The target is heme oxygenase.

Target sequence: MKTVGGADEQKNSGLTELRHVSRKAHEAVDEAFSRFELADPQSYGDFLTAHARVLGAAEAYLSRHAVSLPVWRPRAELLKDDLRQMGLPVPAVHAECLPERDGTAMGVLYVLEGSRLGGRVLSGCVAEGLPRAYLLAFHRKGEWPAFLEKLGQYLDESDAVRRQAVTEGAVATFALFRKSAERQG

Starting minibinder sequence: MTSKELKKELKKLFKELGLKGLLGITYFLFQSSIDYSEYTAEEILEAVIKMAKEEIKKNKKFKQ

Computed backbone of the complex, before any changes:
């Protein structure tokens, strides 16, 4: 499926800027996760573990900021259940230092919500018979477009300081996933 | 495409591109405002496979 109106070079869109400035951090996550092979059960377990080190802390952070955010649905329990079904330990939730600036939480949510989109594709790579509820936690009808609309409005109404904070939240979240993927054991 | 055919194509793409390449292709989903919940997992995967093949074809044609 192709995007319509995704690149608006003639408008000063906050969403366009966010996508641009966060691209490098996103690519670094993809590079860090390149070592996993989802068709191999042990490597898939390592993949889920790398996500679990970050997701719980990120979702707890979002829960503390819920009043300022669009509605979102957590996935941490789905991920824990997948690990338990595989007989794997659930990593301890670390108190990660995500910035506490006004706007940061929206950047964190942007990364987490965007990550749902790849799950349908990645779930097809997983070895047969393994649990994949985490990867299958797709958006419900209207959720992604509504989130993007609210994010766009939020950015358009923000001053430069708050737009920077949104970017910092997104970049910091990508960095947490990258570091977790790079971690040995 | 059938589920079996999609799994075969996805396996080929994973061998050719690795997980990094597949994640990079899903970036296009990240860039759009389409309500993906209105499509089956198979329809989304078919579109991703098509986009991957077109990018590979475009790169080869440009090099020639």

All structures and binding outcomes described here are computational predictions, and none has been measured experimentally.

## Variant 1: positions 21 and 30

With binder glycine 21 changed to asparagine and phenylalanine 30 to methionine, predicted binding improves. Position 21 has no consistent partner before or after. Met30 keeps the ring's contacts with target Gly114 and Leu117, leaves His26 and Tyr110, and reaches Trp144, to which its backbone hydrogen bond moves from Arg19. The flexible side chain may fit more easily, although neither change is isolated. Both enter the baseline, the best design so far.

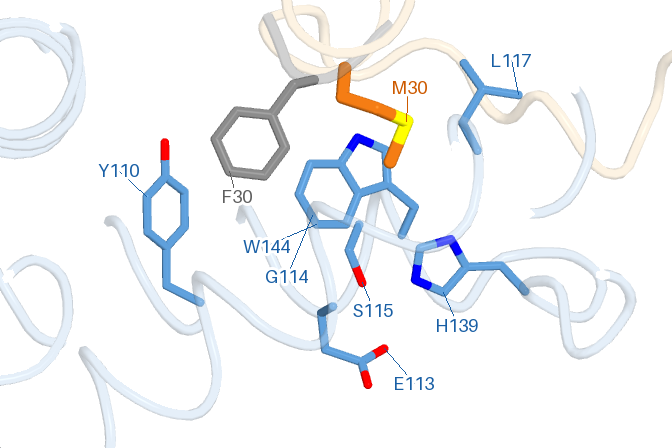
Phenylalanine 30 (gray) to methionine (orange), with target residues including Gly114, Leu117 and Trp144 in blue. Here and below, any dashes link polar atoms that lie close in one sampled model; the discussion ignores those that don't recur across predictions.

## Variant 2: positions 30 and 36

Changing methionine 30 to tryptophan and tyrosine 36 to leucine brings a large predicted loss in complex formation. The binder cannot be placed reliably. Tryptophan may crowd the space at target Gly114, or leucine may fail to replace the ring lying against target Leu117 and Phe138.

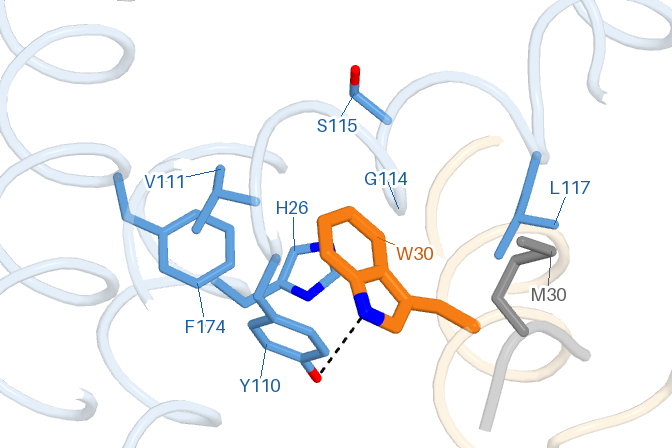
Methionine 30 to tryptophan, near target His26, Tyr110 and Gly114.

## Variant 3: positions 14 and 37

For binding, changing phenylalanine 14 to leucine and serine 37 to leucine is predicted to be very harmful. No dependable arrangement emerges. In the baseline, Phe14 rests on target Glu37 and Cys125, while Ser37 hydrogen-bonds to the backbone of target Lys141, a bond that a leucine side chain cannot supply.

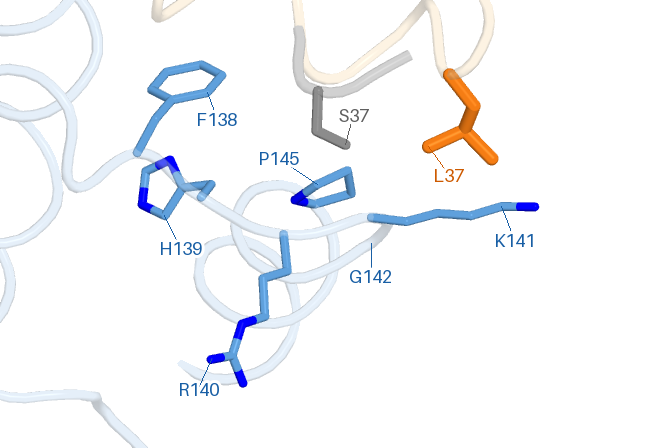
Serine 37 to leucine, overlaid on the baseline pose beside target Arg140 and Lys141.

## Variant 4: positions 14 and 30

Predicted binding worsens sharply on changing phenylalanine 14 to histidine and methionine 30 to isoleucine. The complex is too uncertain to reveal new contacts. Histidine offers a more polar ring to target Cys125, and isoleucine, branched near its backbone, may not follow methionine's path between target Gly114, Leu117 and Trp144.

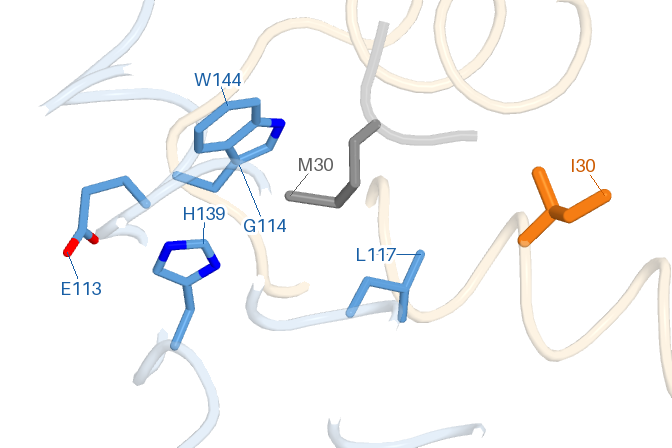
Methionine 30 to isoleucine, overlaid on the baseline pose beside target Gly114, Leu117 and Trp144.

## Variant 5: positions 34 and 35

The computed consequence of changing isoleucine 34 to threonine and aspartate 35 to arginine is a loss of binding. Ile34 only grazes the target, but Asp35 bonds to the backbone of target Gly142 and touches Pro145. Neither replacement holds a lasting contact, and the binder shifts. Reversing the charge near target Arg140 and Lys141 plausibly contributes.

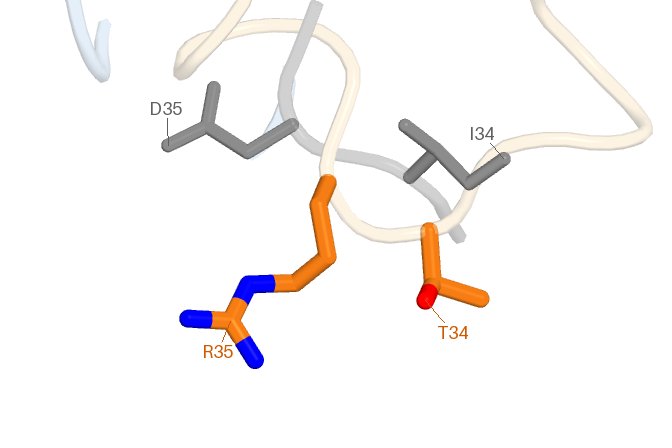
Isoleucine 34 to threonine and aspartate 35 to arginine, with the baseline overlaid on the new pose and no target residue near enough to draw.

## Variant 6: positions 35 and 44

Changing aspartate 35 to isoleucine and isoleucine 44 to leucine is expected to harm binding severely. The binder's placement becomes uncertain. Isoleucine cannot reproduce the side-chain bond to target Gly142, and leucine's different branching may disturb the fit against target Leu117 and Arg120.

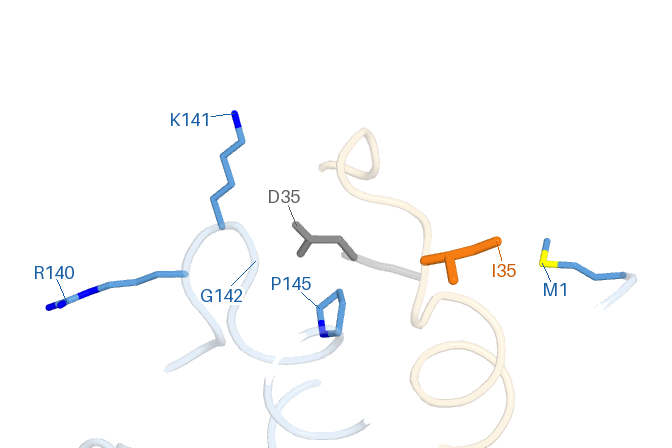
Aspartate 35 to isoleucine, overlaid on the baseline pose near target Lys141, Gly142 and Pro145.

## Variant 7: positions 24 and 44

With glycine 24 changed to arginine and isoleucine 44 to tyrosine, modelled binding worsens. Tyr44 bonds to the backbone of target Leu117 and adds packing against Val121 and Phe138, but binder Tyr36 loses target Leu117. Binder Arg24 also sits near target Arg23, and their repulsion may outweigh the added contacts.

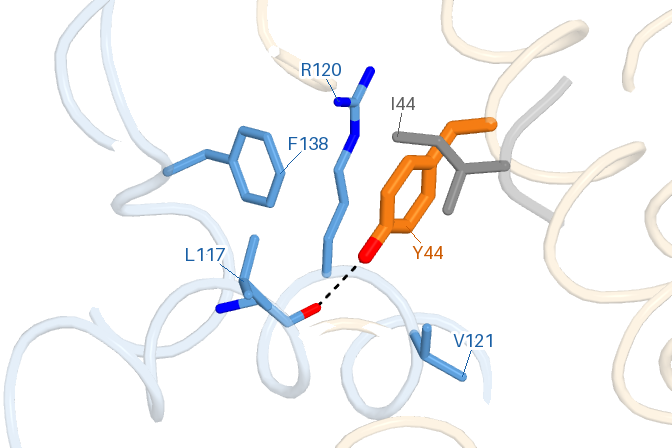
Isoleucine 44 to tyrosine, among target Leu117, Arg120, Val121 and Phe138.

## Variant 8: positions 20 and 41

Changing lysine 20 to arginine and alanine 41 to valine gives a predicted loss in complex formation. Arg20 preserves the salt bridge to target Glu31. Val41 presses on target Arg120, which alanine only brushes, while binder Thr26 and Ile44 lose target Val121 and Leu117, respectively. Added bulk at position 41 may unsettle this packing.

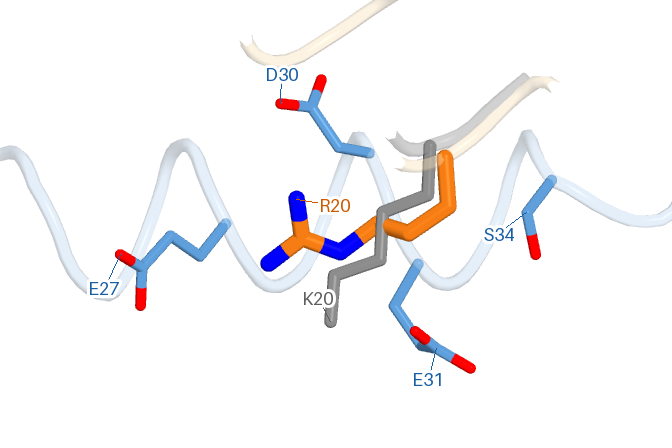
Lysine 20 to arginine, near target Asp30, Glu31 and Ser34.

## Variant 9: positions 20 and 26

For binding, changing lysine 20 to arginine and threonine 26 to glutamine is predicted to be highly beneficial. Thr26, in the second helix, simply rests on target Gly118 and Val121, whereas Gln26 bonds to the backbone of target Ser115 and Leu117 and touches Leu122. The binder shifts: Arg20 trades the salt bridge for contact with target Ser34, and binder Asn21 bonds to the backbone of target Phe33.

Glutamine's longer polar reach is a plausible cause, since Arg20 also appears in the preceding loss, but it is not tested alone. Both changes join the baseline.

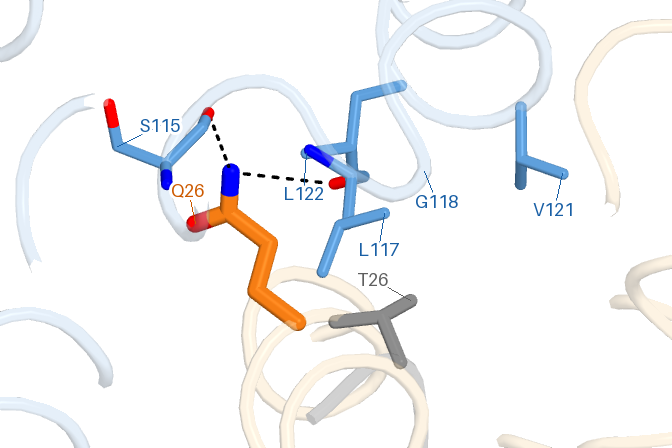
Threonine 26 to glutamine, beside target Ser115, Leu117 and Leu122.

## Variant 10: positions 26 and 41

Predicted binding falls steeply on changing glutamine 26 to valine and alanine 41 to serine. Valine touches target Leu117, Gly118 and Val121 but cannot form glutamine's hydrogen bonds. Ser41 exchanges packing on target Val121 for a bond to Arg120, and the binder moves. Nonpolar contact at position 26 appears a poor substitute for bonding to the target backbone.

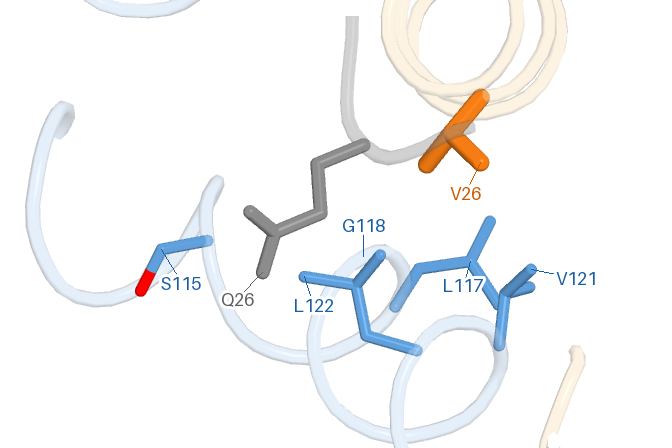
Glutamine 26 to valine, beside target Leu117, Gly118 and Val121.

## Variant 11: positions 29 and 41

Changing leucine 29 to tyrosine and alanine 41 to threonine produces a large computed loss of binding. Position 29 still meets target Leu117, but binder Gln26 and Met30 lose their hold on that residue, and Thr41 only skims target Val121. Either larger side chain could be disrupting a close fit.

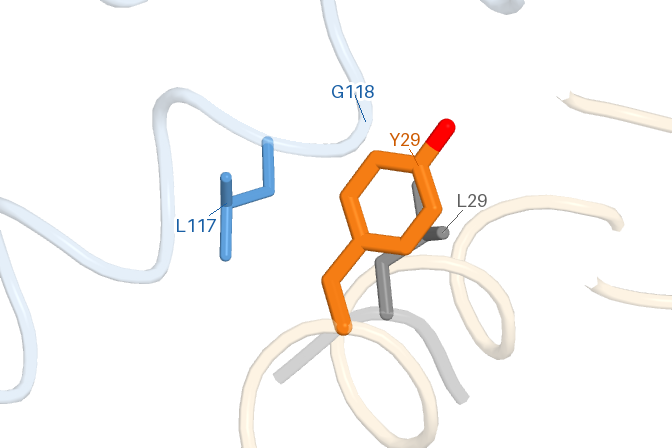
Leucine 29 to tyrosine, next to target Leu117 and Gly118.

## Variant 12: positions 37 and 44

Changing serine 37 to asparagine and isoleucine 44 to tryptophan is very damaging to predicted binding. Asn37 bonds to the backbone of target His139 and Arg140, replacing serine's bonds to Arg120 and Lys141. Trp44 keeps target Val121 and adds Arg120. Altered loop geometry or crowding may matter, but the contacts do not explain so large a loss.

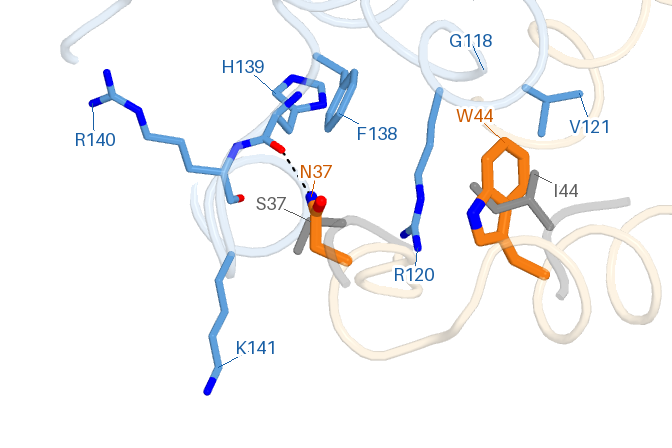
Serine 37 to asparagine and isoleucine 44 to tryptophan, near target Arg120, Val121, Arg140 and Lys141.

## Variant 13: positions 7 and 30

With lysine 7 changed to arginine and methionine 30 to phenylalanine, predicted binding holds about level. Arg7 has a looser contact with target Cys125. Phe30 retains target His26, Tyr110, Gly114 and Phe174, exchanging Leu117 and Trp144 for Val111. In this pose the pocket seems to accept either hydrophobic residue. The baseline is retained.

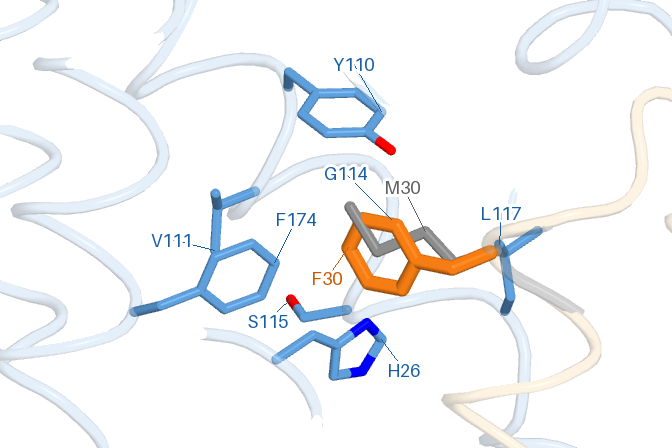
Methionine 30 to phenylalanine, among target His26, Tyr110 and Phe174.

## Variant 14: positions 30 and 39

Changing methionine 30 to phenylalanine and tyrosine 39 to phenylalanine makes little difference to computed complex formation. Phe30 repeats the contacts just described. Position 39 bonds to target Arg120 through its own backbone, which probably makes the hydroxyl dispensable. Neither change is kept.

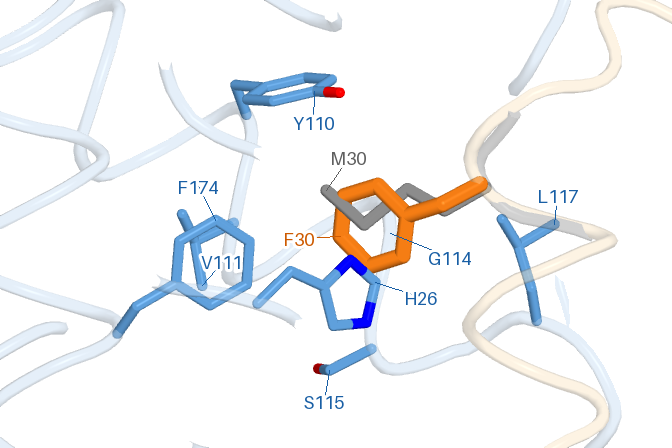
Methionine 30 to phenylalanine, near target Val111, Gly114 and Leu117.

## Variant 15: positions 22 and 23

For binding, changing leucine 22 to phenylalanine and leucine 23 to glutamine is predicted to be largely inconsequential. Gln23 keeps target Phe33 and gains Asp30 but leaves Phe47 and Leu122, while Phe22 settles against target Leu122 and Cys125. Hydrophobic contact gained at one position may offset that lost at its neighbour. The baseline stands.

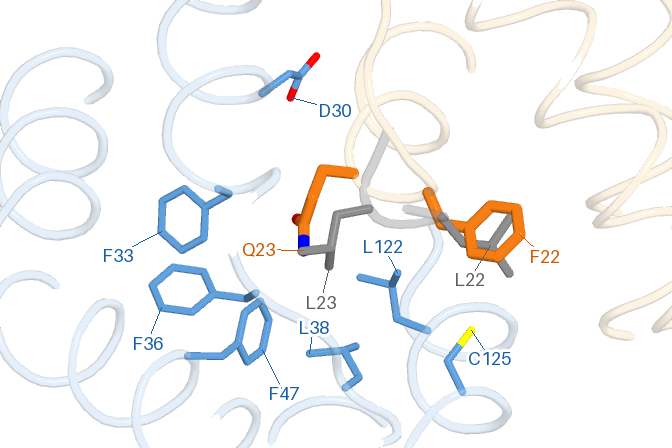
Leucine 22 to phenylalanine and leucine 23 to glutamine, near target Phe33, Phe47, Leu122 and Cys125.

## Variant 16: positions 31 and 35

Modelled binding worsens on changing glutamine 31 to methionine and aspartate 35 to asparagine. Met31 makes fuller contact with target Arg19, and Asn35 preserves the bond to target Gly142. Because that bond survives, the cost may lie in removing a negative charge near target Lys141, although an effect of Met31 cannot be excluded.

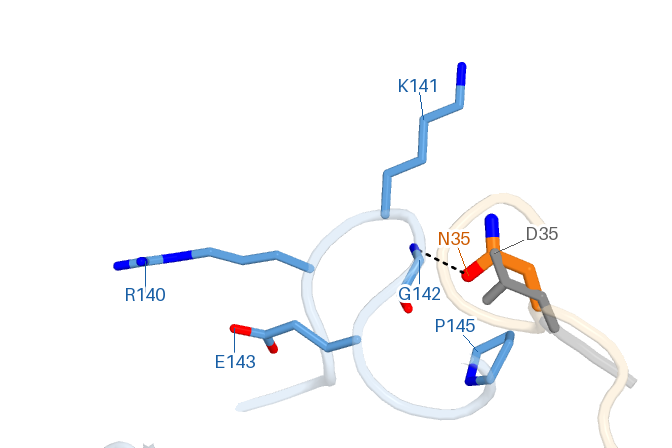
Aspartate 35 to asparagine, beside target Lys141, Gly142 and Pro145.

## Variant 17: positions 32 and 41

The predicted consequence of changing serine 32 to phenylalanine and alanine 41 to valine is a large loss of binding. No trustworthy complex is obtained. The backbone of Ser32 bonds to target Arg19 and Trp144, a close approach that may leave no room for a ring. Valine also enlarges the side chain facing target Val121.

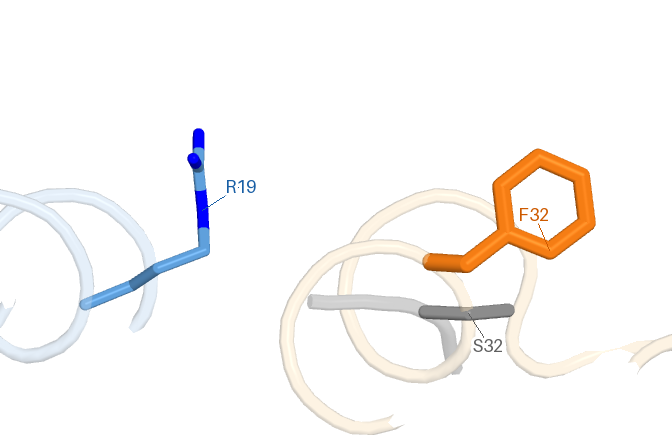
Serine 32 to phenylalanine, near target Arg19.

## Variant 18: positions 27 and 33

Changing tyrosine 27 to aspartate and serine 33 to threonine is roughly neutral for predicted binding. Asp27 replaces hydrogen bonds to target Arg23 and Glu27 with one to His26, and Thr33 firms up a marginal contact with target Leu148. These exchanges may balance, and neither change is adopted.

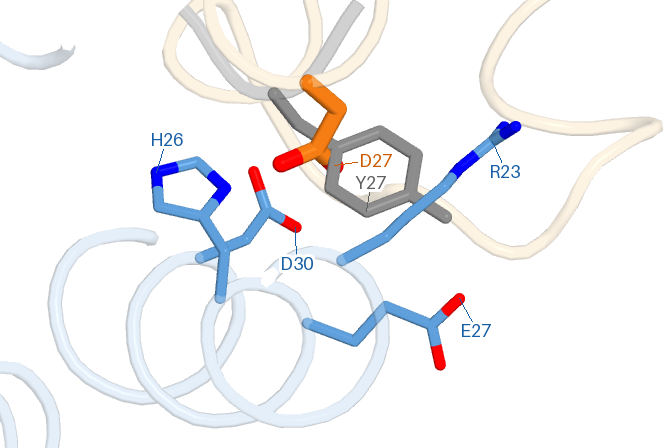
Tyrosine 27 to aspartate, among target Arg23, His26, Glu27 and Asp30.

## What the predictions favor

The best design is variant 9, predicted to bind far better than the start. It carries lysine 20 to arginine, glycine 21 to asparagine, threonine 26 to glutamine and phenylalanine 30 to methionine.

Final sequence: MTSKELKKELKKLFKELGLRNLLGIQYFLMQSSIDYSEYTAEEILEAVIKMAKEEIKKNKKFKQ

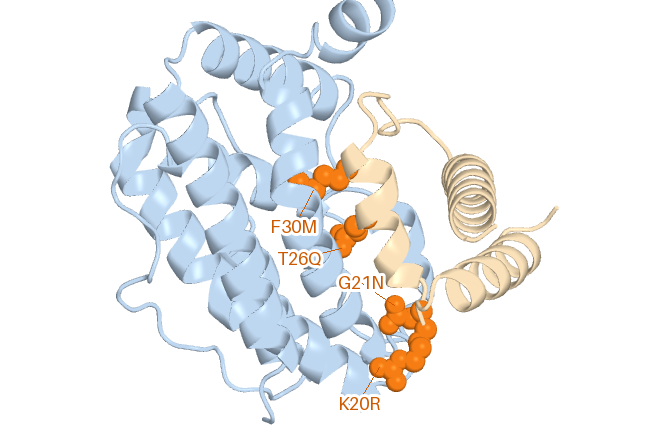
The final complex, with the target pale blue, the binder pale orange and the side chains that differ from the start as orange spheres.

Because the changes come in pairs, preferences at single positions remain inferences. The predictions favor a second helix that offers glutamine at position 26 to the backbone of target Ser115 and Leu117, and methionine or phenylalanine at position 30 to the pocket around target His26, Tyr110 and Phe174. Binder Leu23, Ile25 and Leu29 add hydrophobic packing, although positions 23 and 27 can accept other polar side chains. In the flanking loops, the favored residues are short and polar: Asn21, Asp35 and Ser37 bond to the target backbone, while Ser32 bonds through its own. On the third helix, small Ala41 and aliphatic Ile44 and Leu45 cover target Val121.

The predictions argue against tryptophan or isoleucine at binder position 30, aromatic bulk at 29 or 32, and positive charge at 24 or 35. They also favor leaving binder Phe14, Asp35, Ser37, Ala41 and Ile44 intact, since every variant that replaces one of them is predicted to bind less well.